A tryptophan on a helix was the landmark of this site, with several side chains of the starting nanobody gathered around it. It belonged to our target, a DUF488 domain-containing protein from Halobacteria.

Here was the target: MACGTLTDTYVAAIQHGLVDLPADATRIGVVRQPTSWFHAAVDENLPELGPPEPLLESVRDAEEDMKMQGLCEEGAHNAAWDRVGFGDAYRDHLESDDSARAAVETLSERLAAGESLALVCYENTEKKRCHRTILREYLEQ

And here was the starting binder: QLQLVESGGGLVQAGGSMRLSCAASRNLSFSAMGWHRQAPGKQRELVAKIIDEYPSYADSVKGRFTISRDNTKNTVYLQMNSLKVEDTAVYYCAAIDSFGTYYYWGQGTQVTVSS

The two are predicted to dock like this:
């Protein structure tokens, strides 16, 4: 299968020159609520590929509990992610939500046509889990 | 249910300094925090932001303003030095959560720089 390239990064890496993206890569944001800070870093944003709001509510509650128990920012984030089963729930969103499925199909077609894409959100995945990792795996299968 | 509350604004003479603070009402983590401002009759503009550990600034404030955050208190600060009359505006705190992005705004605090 002839494909464009697929990679991922985060906003700070783009803005501070920490990543070498292919010059022709289309920067696809995958955040629920893109703002002016975010729009400056991306070419497009697909909010339907951001985590669903009920999942965000549950993980925020879990994170607050973890921080109350004394975990640091990175530890609380990752423990909350694990506690609520965030990865599995996000994968279910990609499979069950009509708009998310349509967006995944469109990105898959763009890759198959030879377009290079970079998925973008805020989190440095060397430190904190991010939904974009699951989306990238989903698109590469 | 999450609130961002700005403080520290007020009246200051040109050339003076002022420090704004913004605290979150819940003990959550934020991927980014920052400051916008809106002068009368103008559009709201970005002043400074810090994403992860990396600050950045509007050209009009570089060298005069410093953004910092205290993650243990979910607080972001804006130190404003060498203030100019043109810095007069309502300053709004903003934050982005860490899980897939929800954007929160504060109510704003007035900064007035007199000549």
């Amino acid at each position: 299968m002839a494909c464009g390239t697929l990679t991922d990064t985060y906003v700070a890496a783009i803005q501070h020159g920490l990543v070498d993206l292919p010059a022709d890569a289309t920067r696809i944001g995958v955040v629920r609520q893109p703002t002016s800070w975010f729009h400056a870093a991306v070419d497009e944003n697909l909010p339907e590929l951001g985590p669903p709001e009920p999942l965000l509510e549950s993980v925020r509650d879990a994170e607050e509990d973890m921080k109350m128990q004394g975990l640091c920012e990175e530890g609380a984030h990752n423990a909350a992610w694990d506690r609520v089963g965030f990865g599995d729930a996000y994968r279910d969103h990609l499979e069950s939500d009509d708009s998310a499925r349509a967006a995944v199909e469109t990105l898959s077609e763009r890759l198959a046509a030879g377009e290079s894409l970079a998925l973008v959100c805020y989190e440095n995945t060397e430190k904190k889990r991010c939904h974009r990792t699951i989306l990238r795996e989903y698109l590469e299968q | 249910q999450l609130q961002l509350v700005e403080s520290g604004g007020g009246l200051v003479q040109a050339g003076g300094s002022m420090r704004l603070s913004c605290a979150a009402s819940r003990n959550l983590s934020f991927s980014a925090m920052g400051w916008h401002r809106q002068a009368p009759g103008k559009q709201r503009e970005l002043v400074a932001k810090i994403i992860d550990e990396y600050p950045s600034y509007a050209d009009s404030v570089k060298g005069r303003f410093t953004i910092s955050r205290d993650n243990t208190k979910n607080t972001v600060y804006l130190q404003m030095n060498s203030l100019k009359v043109e810095d007069t505006a309502v300053y709004y705190c903003a934050a982005i959560d860490s899980f897939g992005t929800y954007y929160y705004w504060g109510q704003g605090t007035q900064v007035t720089v007199s000549s």

All structures and effects came from computation, with nothing measured by experiment. Numbering ran sequentially along each chain, without an antibody scheme.

## Variant 1

Let's flag L28Y with T101S first: predicted to bind tighter than the start. In CDR1, Y28 kept leucine's contacts with target R60 and K67 but lost E64. In CDR3, S101 traded target V31, R32 and Y122 for L56, which binder F99 now reached too. Neither replacement could claim the credit alone, and both were carried forward.

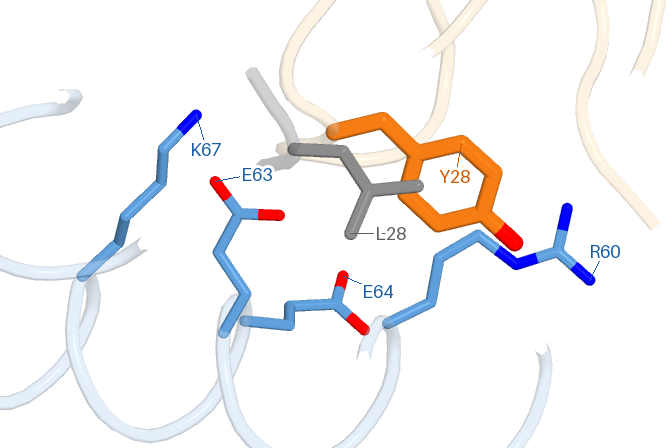
L28Y is shown beside target R60, E63, E64 and K67, with the old side chain gray, the new one orange and target residues blue. The close-ups each come from a single predicted structure, whose polar contacts are dashed; a bond that most other predictions lack is treated as absent in the text.

## Variant 2

Assessed next, G34K with P55L was predicted to underperform the best design so far by a wide margin. Binder G34 in CDR1 had only grazed target W37, as P55 in CDR2 had target H16. Afterward the binder could not be placed reliably, so no contacts explained the loss.

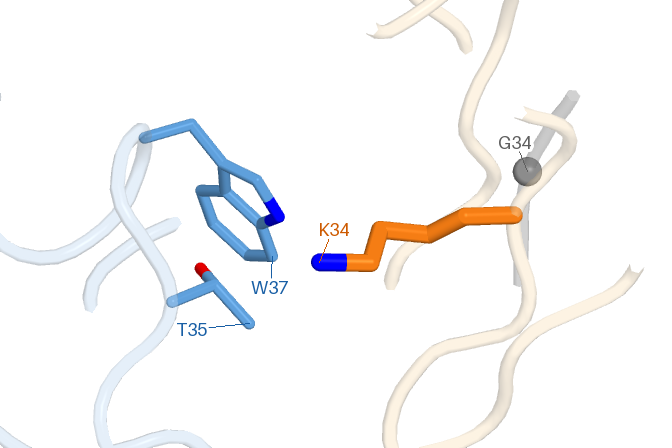
G34K is shown with target T35 and W37.

## Variant 3

A note on S29Q with S31K, both in CDR1: predicted binding went down. Q29 reached beyond target E73 to E63 and K67, and K31 turned a hydrogen bond with target E123 into a salt bridge. But binder F99 lost target L56, W81 and F86, so the longer side chains may have bought polar contacts at the expense of hydrophobic packing.

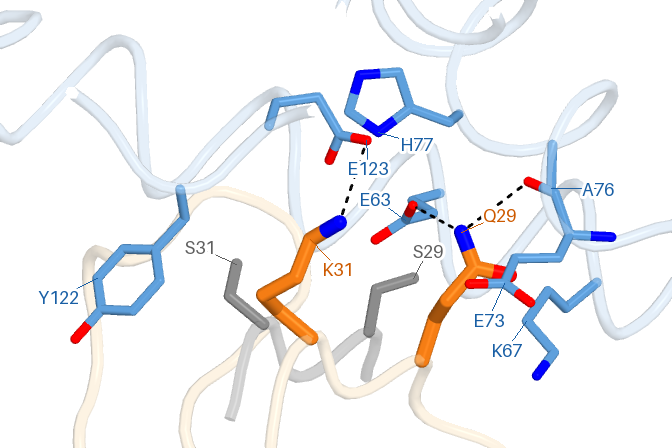
S29Q and S31K are shown with target E63, K67, E73, Y122 and E123.

## Variant 4

In the modelled complex, S31A, S56D and F99Y together enhanced affinity. A31 stayed against target Y122 but lost serine's hydrogen bond to E123. D56 in CDR2 gained one to target H16, where serine had no steady partner. Y99 held the pocket lined by target L56, H77, W81 and F86, adding P51 while losing V59 and E123. All three were kept.

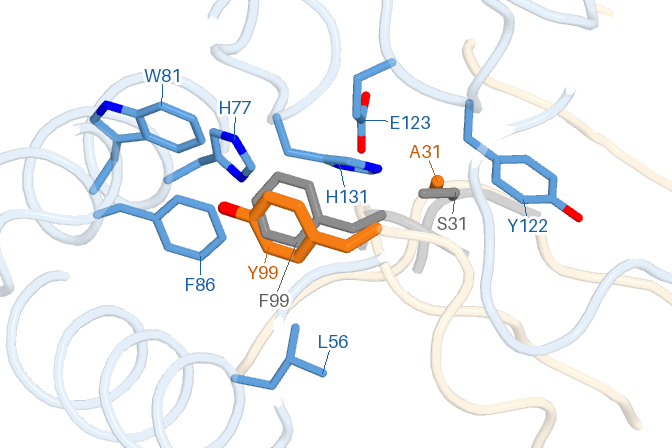
F99Y and S31A are shown with target L56, H77, W81, F86, Y122 and E123.

## Variant 5

Y28W with S98K was flagged in the prediction as probably looser than the best design so far. W28 kept target R60 but lost E63. In CDR3, K98 exchanged serine's hydrogen bond to target E123 for salt bridges with E63 and E73. It also approached target K128, whose like charge may have offset those gains.

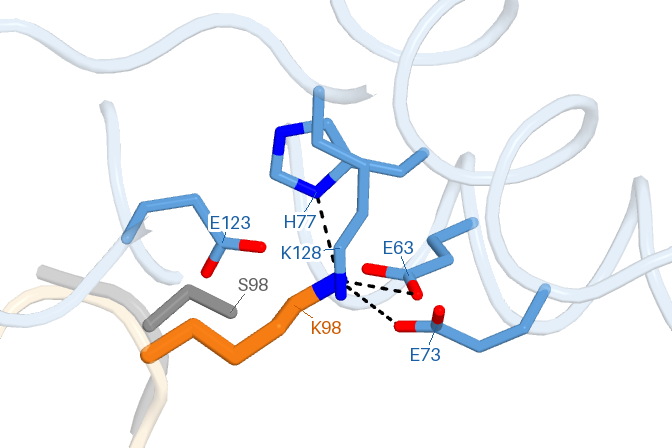
S98K is shown with target E63, E73, H77, E123 and K128.

## Variant 6

With R26N and A32V in CDR1, the binder was predicted to perform like the best design so far. N26 gave up salt bridges to target D61 and E64, while V32 added target Y122 to alanine's contact with W37. Loss and gain may have cancelled, and neither replacement was kept.

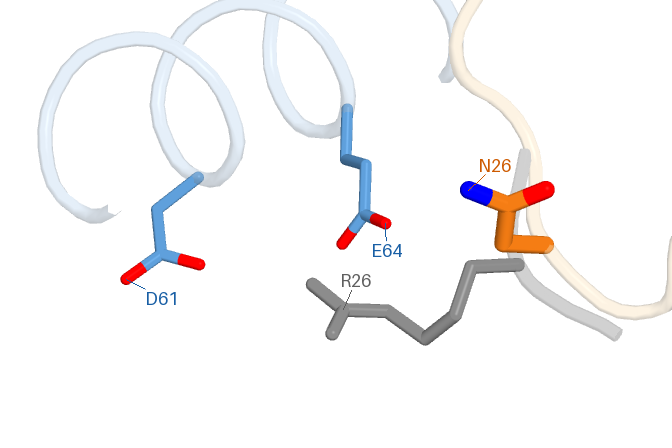
R26N is shown with target D61 and E64.

## Variant 7

As for Y99F with S101E, computed binding went down sharply. F99 remained in the pocket, gaining target V59 but losing P51 and H131. E101 added hydrogen bonds to the backbone of target R32 and Q33. Those contacts hardly explained the drop, though a carboxylate may have been unwelcome beside a target helix rich in acidic residues.

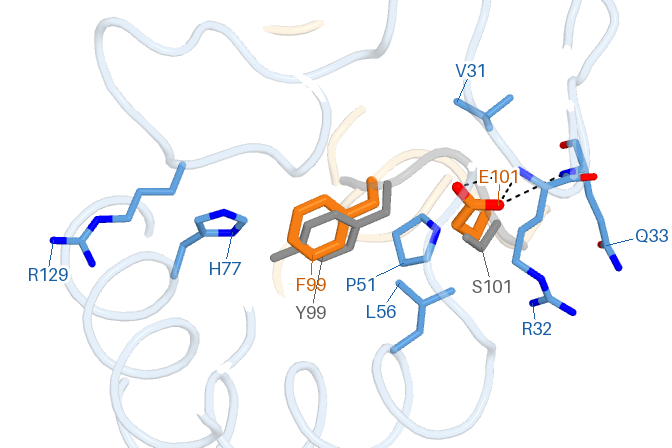
Y99F and S101E are shown with target R32, Q33, P51, L56 and H77.

## Variant 8

For the complex, D97S with S98R in CDR3 was computed to be affinity-neutral. Binder position 97 had little contact before or after. R98 left target E123 for a salt bridge with E63 and a hydrogen bond to H77, while binder R26 lost its bridge to target D61. It looked like an even trade, and was not adopted.

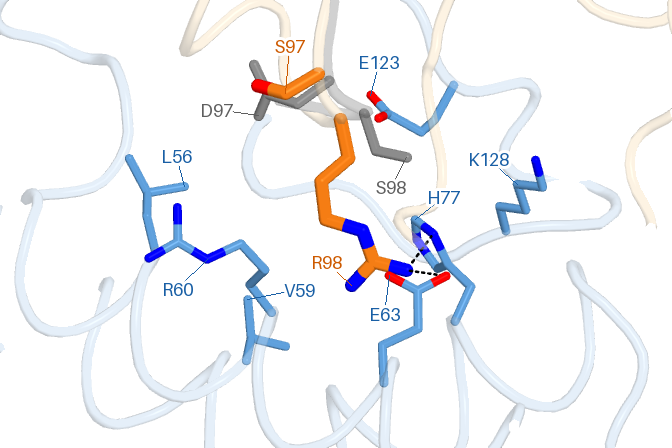
S98R and D97S are shown with target V59, E63, H77 and E123.

## Variant 9

Now let's flag R26F with Y99F: expected to bind more loosely than the best design so far. F26 still lay against target E64 but could not form arginine's salt bridges, and F99 again lost target P51 and H131. Either could have contributed.

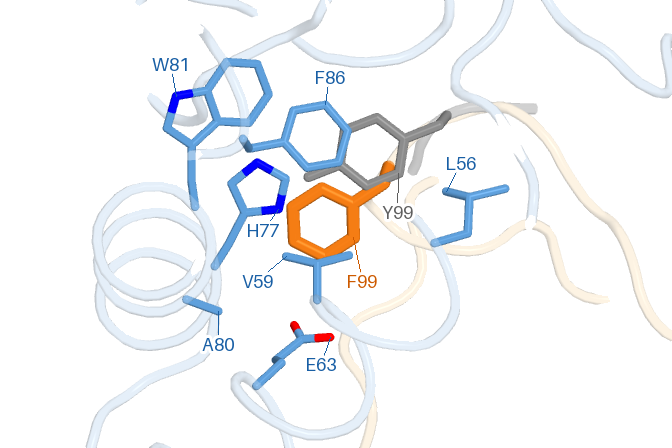
Y99F is shown with target V59, H77, W81 and F86.

## Variant 10

Assessed together, Y99F, S101G and Y103R were predicted to match the best design so far. F99 gained a backbone hydrogen bond to target E123, and G101 largely let go of target R32 and L56. R103, also in CDR3, swapped packing against target Q33 for a hydrogen bond to the backbone of P34. Phenylalanine thus seemed tolerable in this company, but nothing was carried forward.

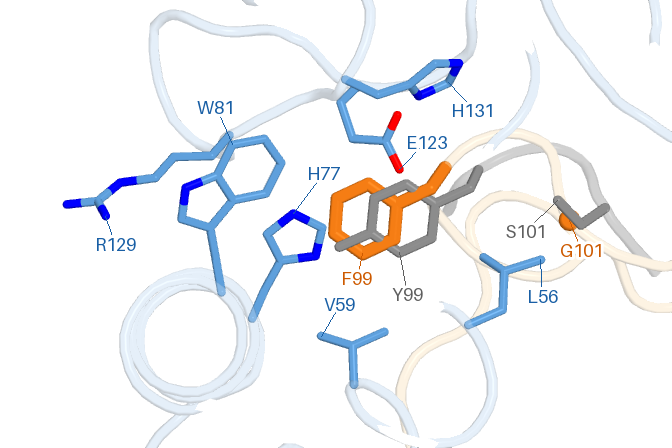
Y99F and S101G are shown with target L56, V59, H77, W81 and E123.

## Variant 11

A note on I51A with S101K: predicted binding went up. In CDR2, A51 lost target W37 and only brushed A12. K101 retained serine's contacts with target R32 and L56 and also reached target E53. Lysine plausibly suited this spot, offering a long chain for packing and a positive charge near an acid, although no salt bridge appeared and its effect was not isolated. Both replacements were kept.

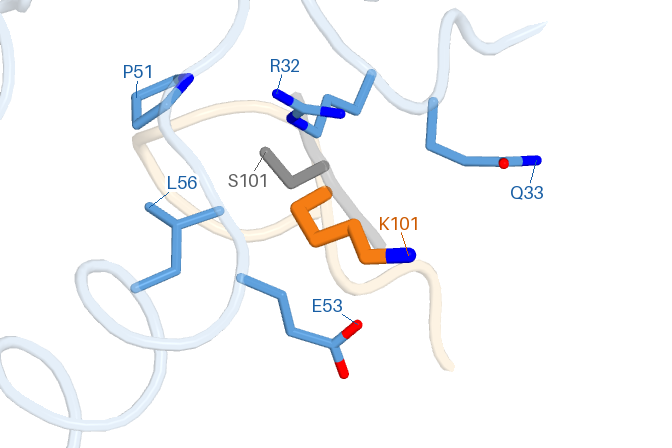
S101K is shown with target R32, E53 and L56.

## Variant 12

In the modelled complex, N27K with Y104D greatly reduced affinity. In CDR1, K27 made backbone hydrogen bonds to target E64 and K67, where asparagine had rested against K67. In CDR3, D104 lost tyrosine's hydrogen bond to target R60, and binder I96 came away from target Q33 and W37. The tyrosine may have helped position that loop.

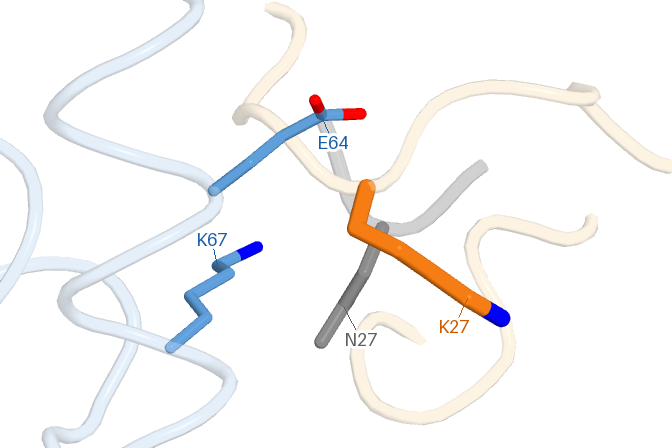
N27K is shown with target E64 and K67.

## Variant 13

Y28F, Y102F and Y103Q were flagged by the computation as probably looser than the best design so far. F28 kept target R60 and gained E63, but lost E64 and the backbone hydrogen bond to K67. In CDR3, F102 shifted from target L56 to E53, and Q103 scarcely reached target Q33 and T35, where the ring had lain.

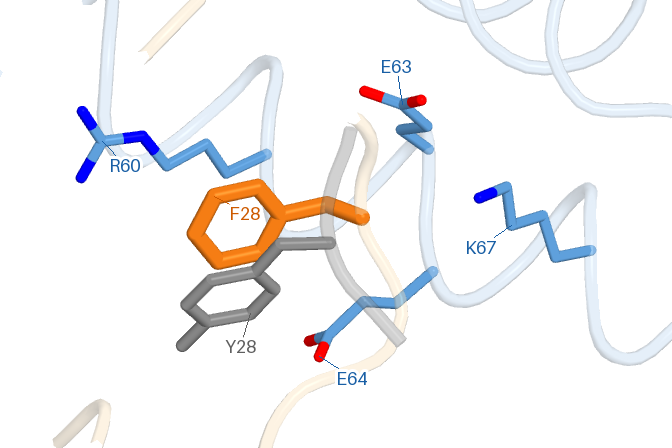
Y28F is shown with target R60, E63, E64 and K67.

## Variant 14

With I96Y and Y103L in CDR3, the binder was predicted to underperform the best design so far. Y96 held target T35 and W37 but lost Q33 and Y122, while L103 lost tyrosine's hold on target Q33 and T35. Both new shapes apparently fitted this surface less well.

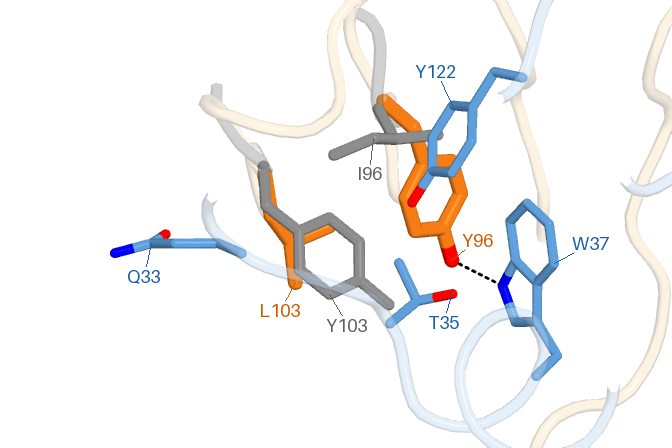
I96Y and Y103L are shown with target Q33, T35, W37 and Y122.

## Variant 15

As for Y28F with Y102F, predicted binding went down, even with binder Y103 intact. F28 again lost target E64 and K67, while F102 kept target L56 and R60 and added E53. Only hydroxyl groups had been removed, suggesting that at least one mattered, perhaps by setting how its ring sat.

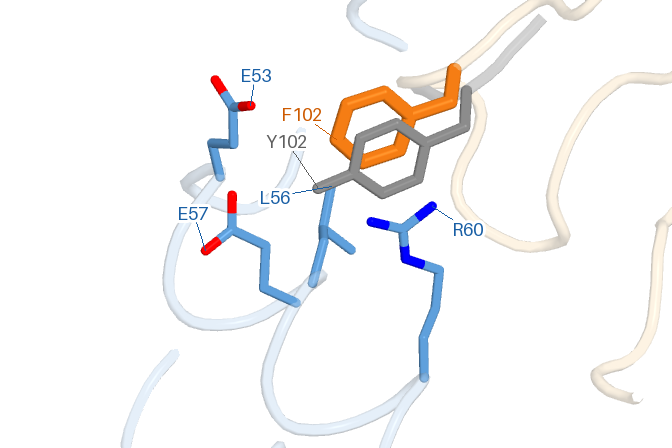
Y102F is shown with target E53, L56, E57 and R60.

## What the predictions favored

The overall best was variant 11, carrying L28Y, S31A, I51A, S56D, F99Y and T101K, and it was predicted to bind far better than the start.

Its sequence was: QLQLVESGGGLVQAGGSMRLSCAASRNYSFAAMGWHRQAPGKQRELVAKIADEYPDYADSVKGRFTISRDNTKNTVYLQMNSLKVEDTAVYYCAAIDSYGKYYYWGQGTQVTVSS

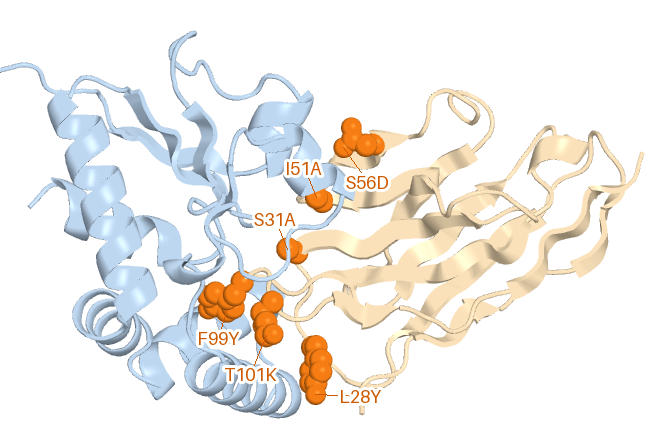
The whole final complex is shown with the target pale blue, the binder pale orange and side chains that differ from the start as orange spheres.

So what did this target want? The predictions favored a CDR3 with an aromatic ring at 99, tyrosine in the best design, seated among target L56, H77, W81 and F86. Around it, they favored isoleucine at 96 against target W37 and Y122, glycine at 100 pairing with the target backbone, and lysine at 101 near target E53. Binder tyrosines at 28, 102 and 104 surrounded target R60, and another at 103 covered target Q33 and T35. Small side chains suited binder positions 29 and 31, while acidic ones at 52, 53 and 56 met target K127 and H16.

The predictions disfavored combinations that lengthened binder positions 29 and 31, put an acid at 101 or 104, removed the hydroxyls at 28 and 102, or replaced G34 and P55. New salt bridges did not ensure better predicted binding. Since every variant combined replacements, these preferences for single positions remained inferences.